# Mutating a nanobody against an antibiotic biosynthesis monooxygenase

The surface covered by this nanobody lay on an antibiotic biosynthesis monooxygenase from Gammaproteobacteria. It comprised a helix, a strand and nearby loops, with hydrophobic side chains set among charged ones.

Target sequence: MASFFSGAFTLYAVILRTTVGDLNEEYSEALKRMKTLAFEQYKCLEFYSMMDGSRRIAISYWKNEDDILQWKNNTEHRQIQEKAKNSWYTSYNIQIVDIKREYSYTLPNKQS

Starting nanobody: QVQLVESGGGLVQAGGSLRLSCAASGFIFGIRYMYWYRQAPGKEREWVAAISSFGGDAEYADSVKGRFTISRDNAKNTVYLQMNSLKPEDTAVYYCYVFAGGEYWGQGTQVTVSA

Co-folded model of the target and the binder:
């Protein structure tokens, strides 16, 4: 009971899934700037981005929703997102996720 | 118990270099982002750099880009900060940090850059 009512585990994720057209160096620089802003000014904990063909998944991790909101409301962030919607994205989806539990495991060494 | 132990700080002249190390234990190191922060006297602690669990993706504060390099050795559970072209403004206590079910900080290592 105590482990499930502790306030010590508060963790959120933002999941962005996009379909993109042809990308360029401007896109790569914008993504890098978005990540720097998140870490430097808004206390982002982790930021992963992966591509599979024209599909991109980005996942960022945060201690609280207010930091996410402040990051999304940042003027530079909004300008980059407007550019993305007009130039790079053909579709996108954003989910804000409250992470209830985390489990981690290191697999045993298979050598005897 | 999570432990982070920084080392490698010291006194250096402007334009010089230092390499900081952070030895980590008590959590699964290879799946976590690792960070460096710093705090100058009378200032709030500020983020310096972050590195992904795999080591292939690093981010830097604007004030240190091009001068500092974060790296990690997952076999040694150690994260590094190579600091080049040091300036007096880089003088601070440097902290290793991880979020692993909670926030964990090292004790810090002092870096002093003289003019």

Numbering ran sequentially along each chain, without an antibody scheme. The target's helix presented K32, R33, K35, T36, F39 and E40, its strand L45 to Y48, and its loops F9, K63, E102, S104 and Y105.

All structures and binding effects here were computed, not measured, and may be mistaken. At each step a script mutated the reference, meaning the best design so far, beginning with the starting nanobody.

## Step 1: I28V/E59G/Y97G

In CDR1, I28 rested against target S104 and Y105. E59 in CDR2 formed salt bridges with target K32 and K35, hydrogen-bonded to T36 and touched F39, while Y97 in CDR3 grazed target L45.

Computed binding stayed about level, and the reference was kept. V28 preserved the loop contacts, but neither glycine engaged the target. Binder R32 gained a hydrogen bond to target S104, and binder Y35 lost contact with target F39. Either the interactions of E59 mattered little or other changes offset their loss.

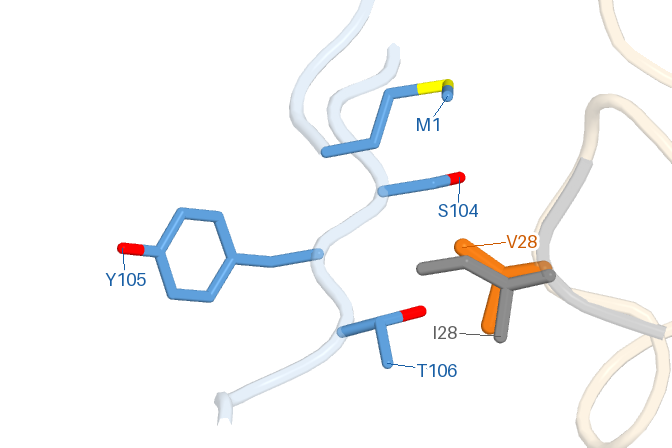
I28V beside target S104 and Y105, with the old side chain in gray, the new one in orange and target residues in blue. The close-ups each come from a single predicted structure, whose polar contacts are dashed; the text goes by what most predictions agree on, which may be fewer bonds.

## Step 2: Y33L/Y35E

Both CDR1 tyrosines hydrogen-bonded to the backbone of the target strand, Y33 at F47 and Y35 at L45. Y33 also lay against target F39, E46 and Y48, and Y35 against target F39 and L45.

The variant was a far poorer predicted binder, with no reliable placement on the target, and was discarded. Removing both rings and bringing a charge to a hydrophobic patch were plausible causes.

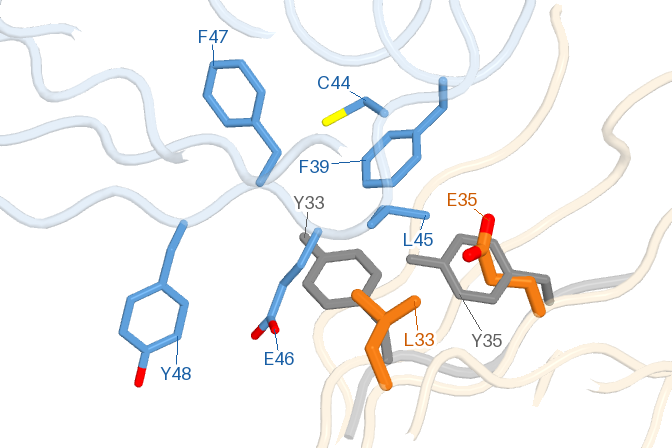
Y33L/Y35E with target F39 and L45 to Y48.

## Step 3: S52R/Y97R/E103Y

S52 and Y97 only brushed target Y48 and L45, respectively, whereas E103 in CDR3 formed a salt bridge with target K63.

Computed binding fell steeply, leaving the reference unchanged. No dependable complex emerged, but losing an acid and adding an arginine in CDR3 may have disfavored its approach to the target lysine.

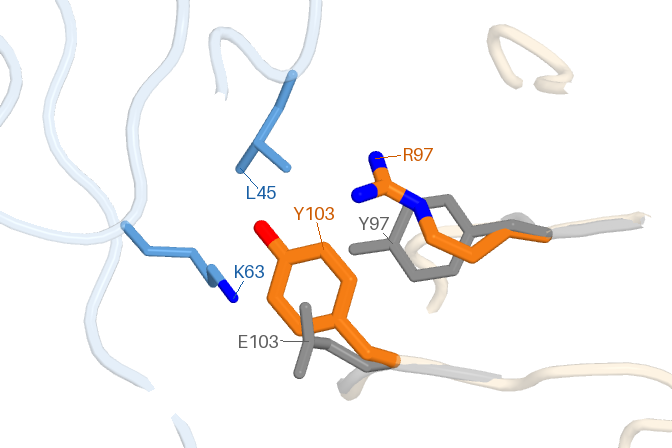
E103Y and Y97R near target L45 and K63, with the variant laid onto the reference pose.

## Step 4: Y35F/F99D

Y35 contacted target F39 and L45 and hydrogen-bonded to the latter's backbone. F99, in CDR3, sat against target L11, L45 and K63.

This design was a better predicted binder and became the reference. F35 kept both hydrophobic contacts without the hydrogen bond. D99 still touched target L45 and took over the salt bridge to target K63 from binder E103. A purely nonpolar ring may have suited the patch better, though neither mutation was tested alone.

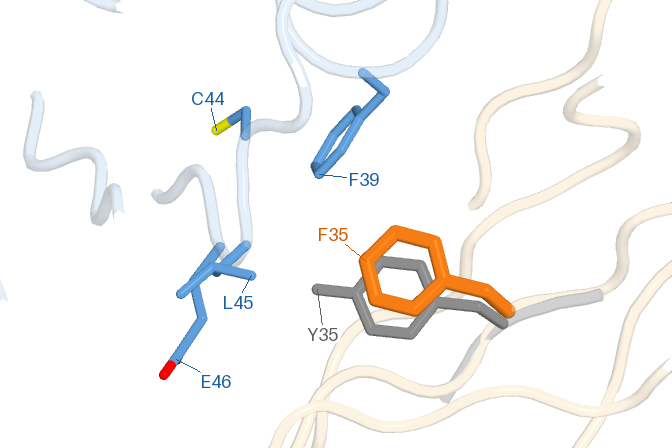
Y35F beside target F39 and L45.

## Step 5: A50L/E59F/G101K

A50 in CDR2 touched target F39, as did E59, which also paired with target K32 and K35. G101 in CDR3 skimmed target F5 and K63.

By the model, the variant was much less likely to bind, and it was dropped without a credible pose. Since glycine had been tolerated at binder position 59, crowding around target F39 seemed likelier than lost salt bridges alone. The new lysine may also have repelled target K63.

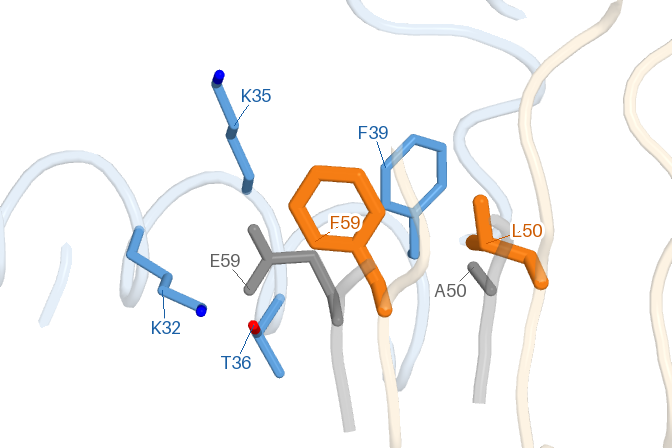
E59F and A50L with target K32, K35, T36 and F39.

## Step 6: Y33S/A58V

Y33 spanned the target's helix and strand, from F39 to Y48, while A58 in CDR2 made only glancing contact with target K32.

Computed binding went down sharply, and the reference stood. The variant could not be placed with confidence, probably because serine was too small to replace the ring's packing or reach the target backbone.

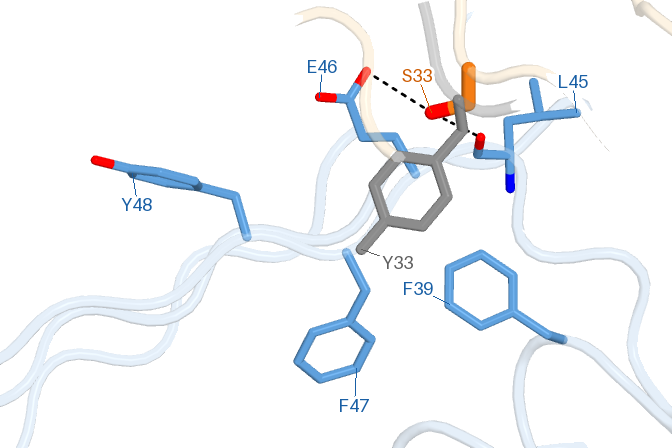
Y33S with target F39, E46, F47 and Y48.

## Step 7: R32Y/F35Y/F54L

Binder R32 in CDR1 formed a salt bridge with target E102. F35 lay on target F39 and L45, and F54 in CDR2 leaned on target Y48.

The result was a much poorer predicted binder with an uncertain pose, and it was set aside. The lost charge pair, the lost ring or the restored hydroxyl could each have contributed.

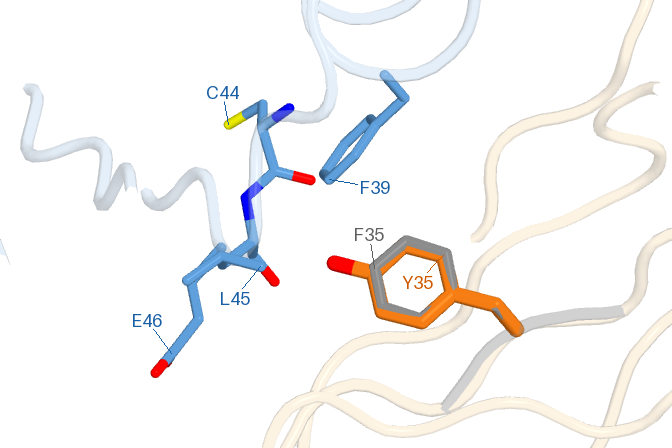
F35Y near target F39 and L45, with the variant superimposed on the reference pose.

## Step 8: Y33H/S53N/D99Q

Y33 packed across the target strand and bonded to its backbone. S53 in CDR2 hydrogen-bonded to target Y48, and D99 touched target L45 while pairing with K63.

The model rated this variant far less likely to bind, so the reference remained. No trustworthy contacts were available. Histidine, although aromatic, probably lacked tyrosine's reach, and neutral glutamine could not preserve the salt bridge.

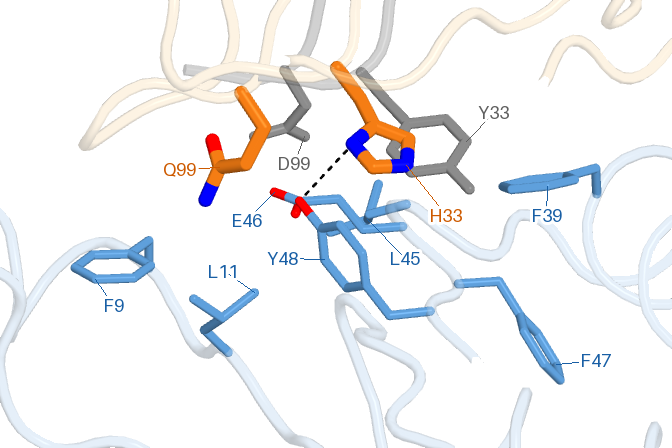
Y33H and D99Q with target F9, F39, L45 and Y48.

## Step 9: Y33S/D57K

D57 in CDR2 formed a salt bridge with K35 on the target helix, and Y33 contacted target F39 and E46 to Y48.

A large drop in computed binding followed, and neither mutation was kept. The pose was unresolved. Serine at 33 had already accompanied a loss in step 6, so any added repulsion between binder K57 and target K35 remained a conjecture.

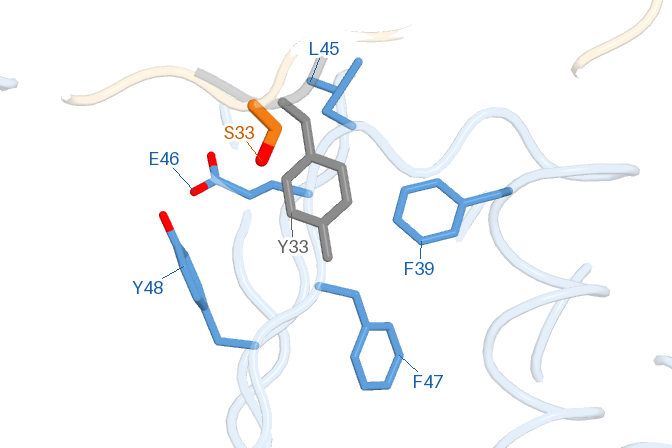
Y33S beside target F39 and L45 to Y48.

## Step 10: I31S/F35Y

I31 in CDR1 scarcely reached target S104, while F35 covered target F39 and L45.

This pair gave a far poorer predicted binder, with no settled pose, and was rejected. The old contacts did not explain so large a loss, because the starting design had accommodated Y35. One possibility was that tyrosine there depended on its partner at binder position 99, originally phenylalanine and now aspartate.

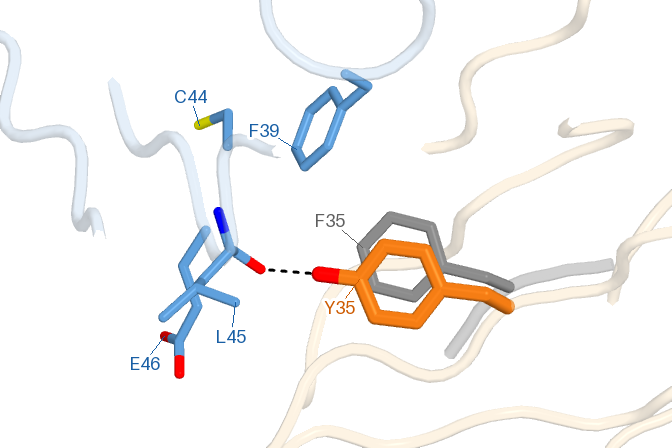
F35Y with target F39, C44, L45 and E46.

## Step 11: Y33A/F54P/G101L

Y33 and F54 both pressed on target Y48, with Y33 also engaging target F39, E46 and F47. G101 lightly touched target F5 and K63.

Computed binding dropped heavily, and the reference held. The model found no convincing arrangement. Two rings had been removed from the same target tyrosine, and proline may also have distorted CDR2.

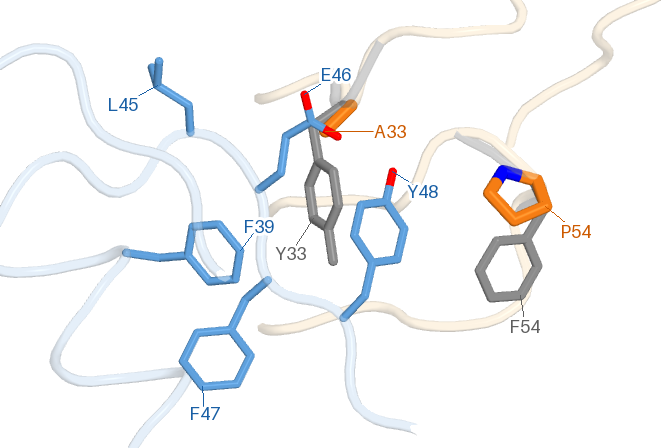
Y33A and F54P near target F39 and Y48, with the variant overlaid on the reference pose.

## Step 12: F35W/D99S/G102S

F35 contacted target F39 and shared target L45 with D99. D99 also paired with target K63, which binder G102 just grazed.

The variant was much less likely to bind, by the model, and was not retained. Its placement was unreliable. Tryptophan may have been too bulky for the space that phenylalanine filled, although the CDR3 mutations could also have been responsible.

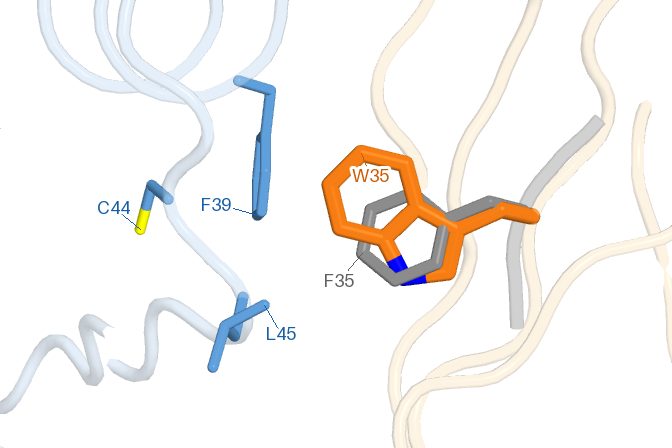
F35W beside target F39, C44 and L45.

## Step 13: F35Y/D99Y

Both residues touched target L45, with F35 also meeting target F39 and D99 forming its salt bridge to target K63.

Computed binding went down, and the reference stayed. Y35 regained its hydrogen bond to the backbone of target L45. Y99 lay against target L11, L45 and K63 and bonded to the backbone of T10, while binder E103 recovered its salt bridge to target K63.

The interface thus resembled the starting one, and extra hydrogen bonds brought no advantage, perhaps because burying polar groups costs their interactions with water. The retained pose fitted the idea that Y35 was better tolerated with an aromatic residue at 99.

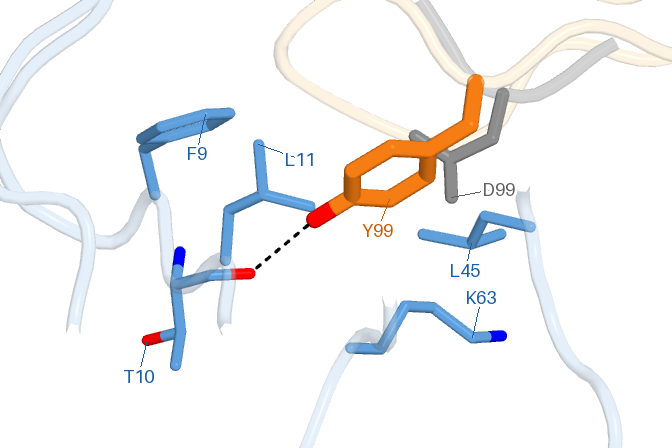
D99Y with target T10, L11, L45 and K63.

## Step 14: Y33R/F35Y/S52Y

Y33 and F35 together covered target F39 and the strand from L45 to Y48, and S52 sat at the fringe of target Y48.

This was a much poorer predicted binder, lacking a dependable pose, and it was discarded. Arginine might have paired with target E46, but probably could not reproduce the ring's fit. The variant also combined Y35 with D99 again.

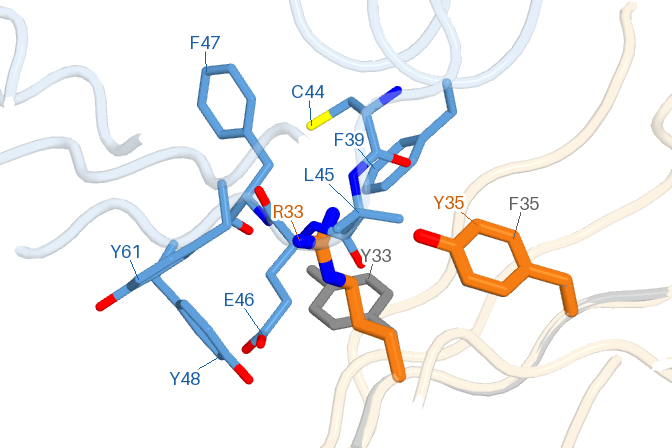
Y33R and F35Y near target F39 and L45 to Y48, with the variant placed on the reference pose.

## Step 15: F35Y/D57S

F35 rested on target F39 and L45, and D57 paired with target K35.

By the model, binding became far less likely, and the reference was unchanged. No clear pose was found. The lost salt bridge may have mattered, but steps 7, 10 and 14 had also combined Y35 with D99 and fared similarly, so D57S could not be singled out.

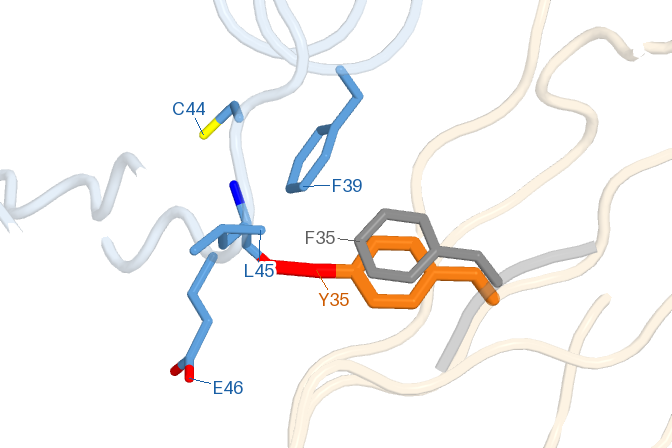
F35Y next to target F39 and L45.

## Step 16: I31L/S53I/D99V

I31 brushed target S104, S53 hydrogen-bonded to target Y48, and D99 contacted target L45 and formed a salt bridge with K63.

Computed binding went up, and this design became the reference. L31 made no steady contact, and I53 only grazed target Y48. V99 nestled against target F9 and L45, while binder E103 reached target F9 and resumed the salt bridge with K63. CDR3 may have benefited from adding hydrophobic contact while still pairing with the lysine, but the three mutations were not separated.

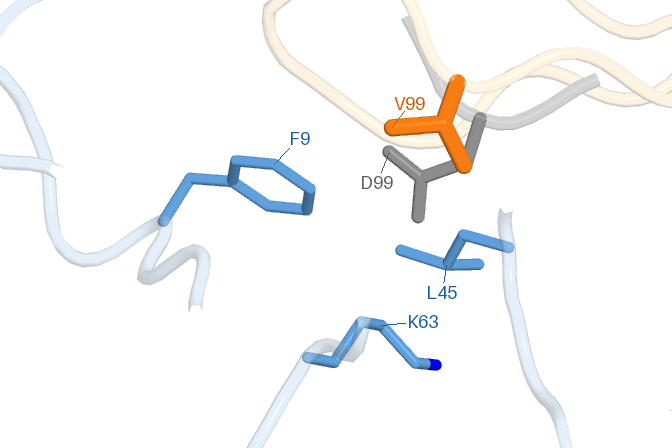
D99V with target F9, L45 and K63.

## Step 17: Y33H/E59Y/G102W

Y33 still bridged the target's helix and strand. E59 paired with target K35, hydrogen-bonded to T36 and touched F39, and binder G102 skimmed target F9.

The mutations produced a far poorer predicted binder and were dropped. With the pose uncertain, the suspects were the shorter ring at 33, as in step 8, and the bulk added at 59 and 102.

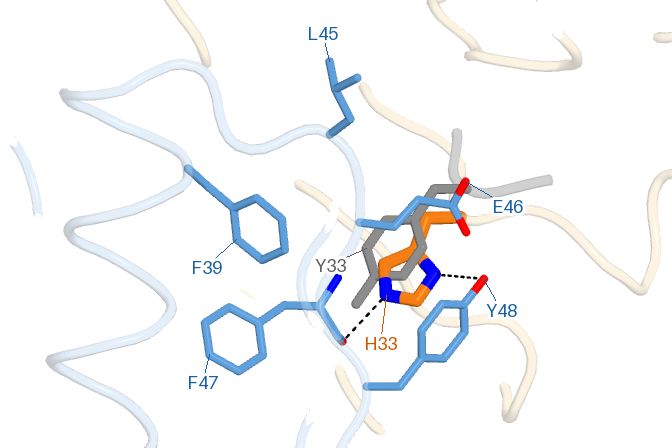
Y33H beside target F39, E46, F47 and Y48.

## Step 18: Y33F/E59I/E103I

Alongside their packing, all three residues made polar contacts: Y33 with the backbone of target F47, E59 with target K35 and T36, and E103 with target K63.

Computed binding fell a long way, and the reference was kept. No reliable complex was predicted. Phenylalanine retained the ring but lacked the hydroxyl, which hinted that the backbone hydrogen bond mattered, although removing both glutamates could equally have explained the loss.

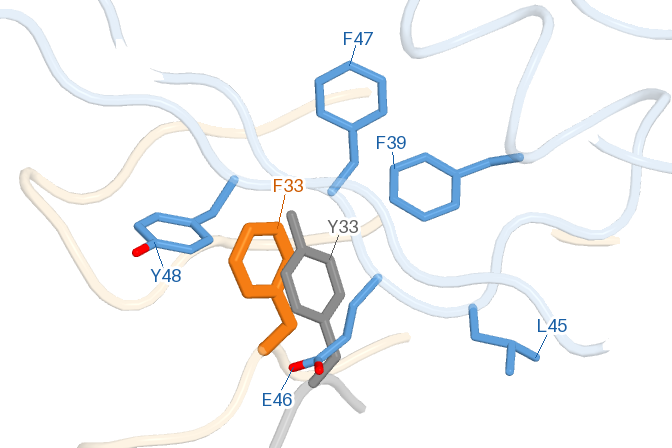
Y33F with target F39, E46, F47 and Y48.

## The final design: I31L/Y35F/S53I/F99V

The best design came from step 16 and carried Y35F forward from step 4. It was a far better predicted binder than the starting nanobody, with an interface modelled at moderate confidence.

Final sequence: QVQLVESGGGLVQAGGSLRLSCAASGFIFGLRYMFWYRQAPGKEREWVAAISIFGGDAEYADSVKGRFTISRDNAKNTVYLQMNSLKPEDTAVYYCYVVAGGEYWGQGTQVTVSA

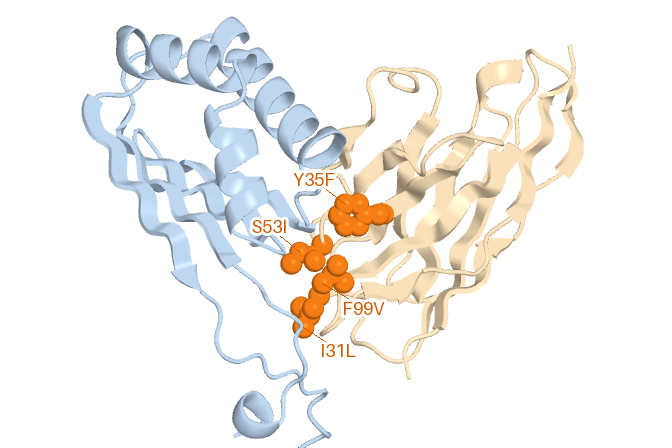
The final complex, with the target in pale blue, the binder in pale orange and side chains that differ from the start as orange spheres.

## What this target wanted from a binder

The predictions favored aromatic cover for target F39 and the neighboring strand, with tyrosine at binder position 33 and phenylalanine at 35. Every replacement of Y33 accompanied a large fall in computed binding, though always alongside other mutations. Binder W47, A50 and F54 completed the packing on target F39 and Y48.

In CDR3, the favored combination was a compact hydrophobic valine at 99, against target F9 and L45, with glutamate at 103 for target K63. Around this core, binder R32, D57 and D62 met opposite charges at target E102, K35 and R33, respectively, although their individual worth was not established. Binder E59 also paired with target K35 but appeared dispensable in one combination, and position 28 accepted isoleucine or valine.

The predictions argued against replacing Y33, putting glutamate or tryptophan at binder position 35, or combining Y35 with D99. More tentatively, they discouraged large hydrophobic side chains at 50 and 59 and removal of the acids at 57 and 103.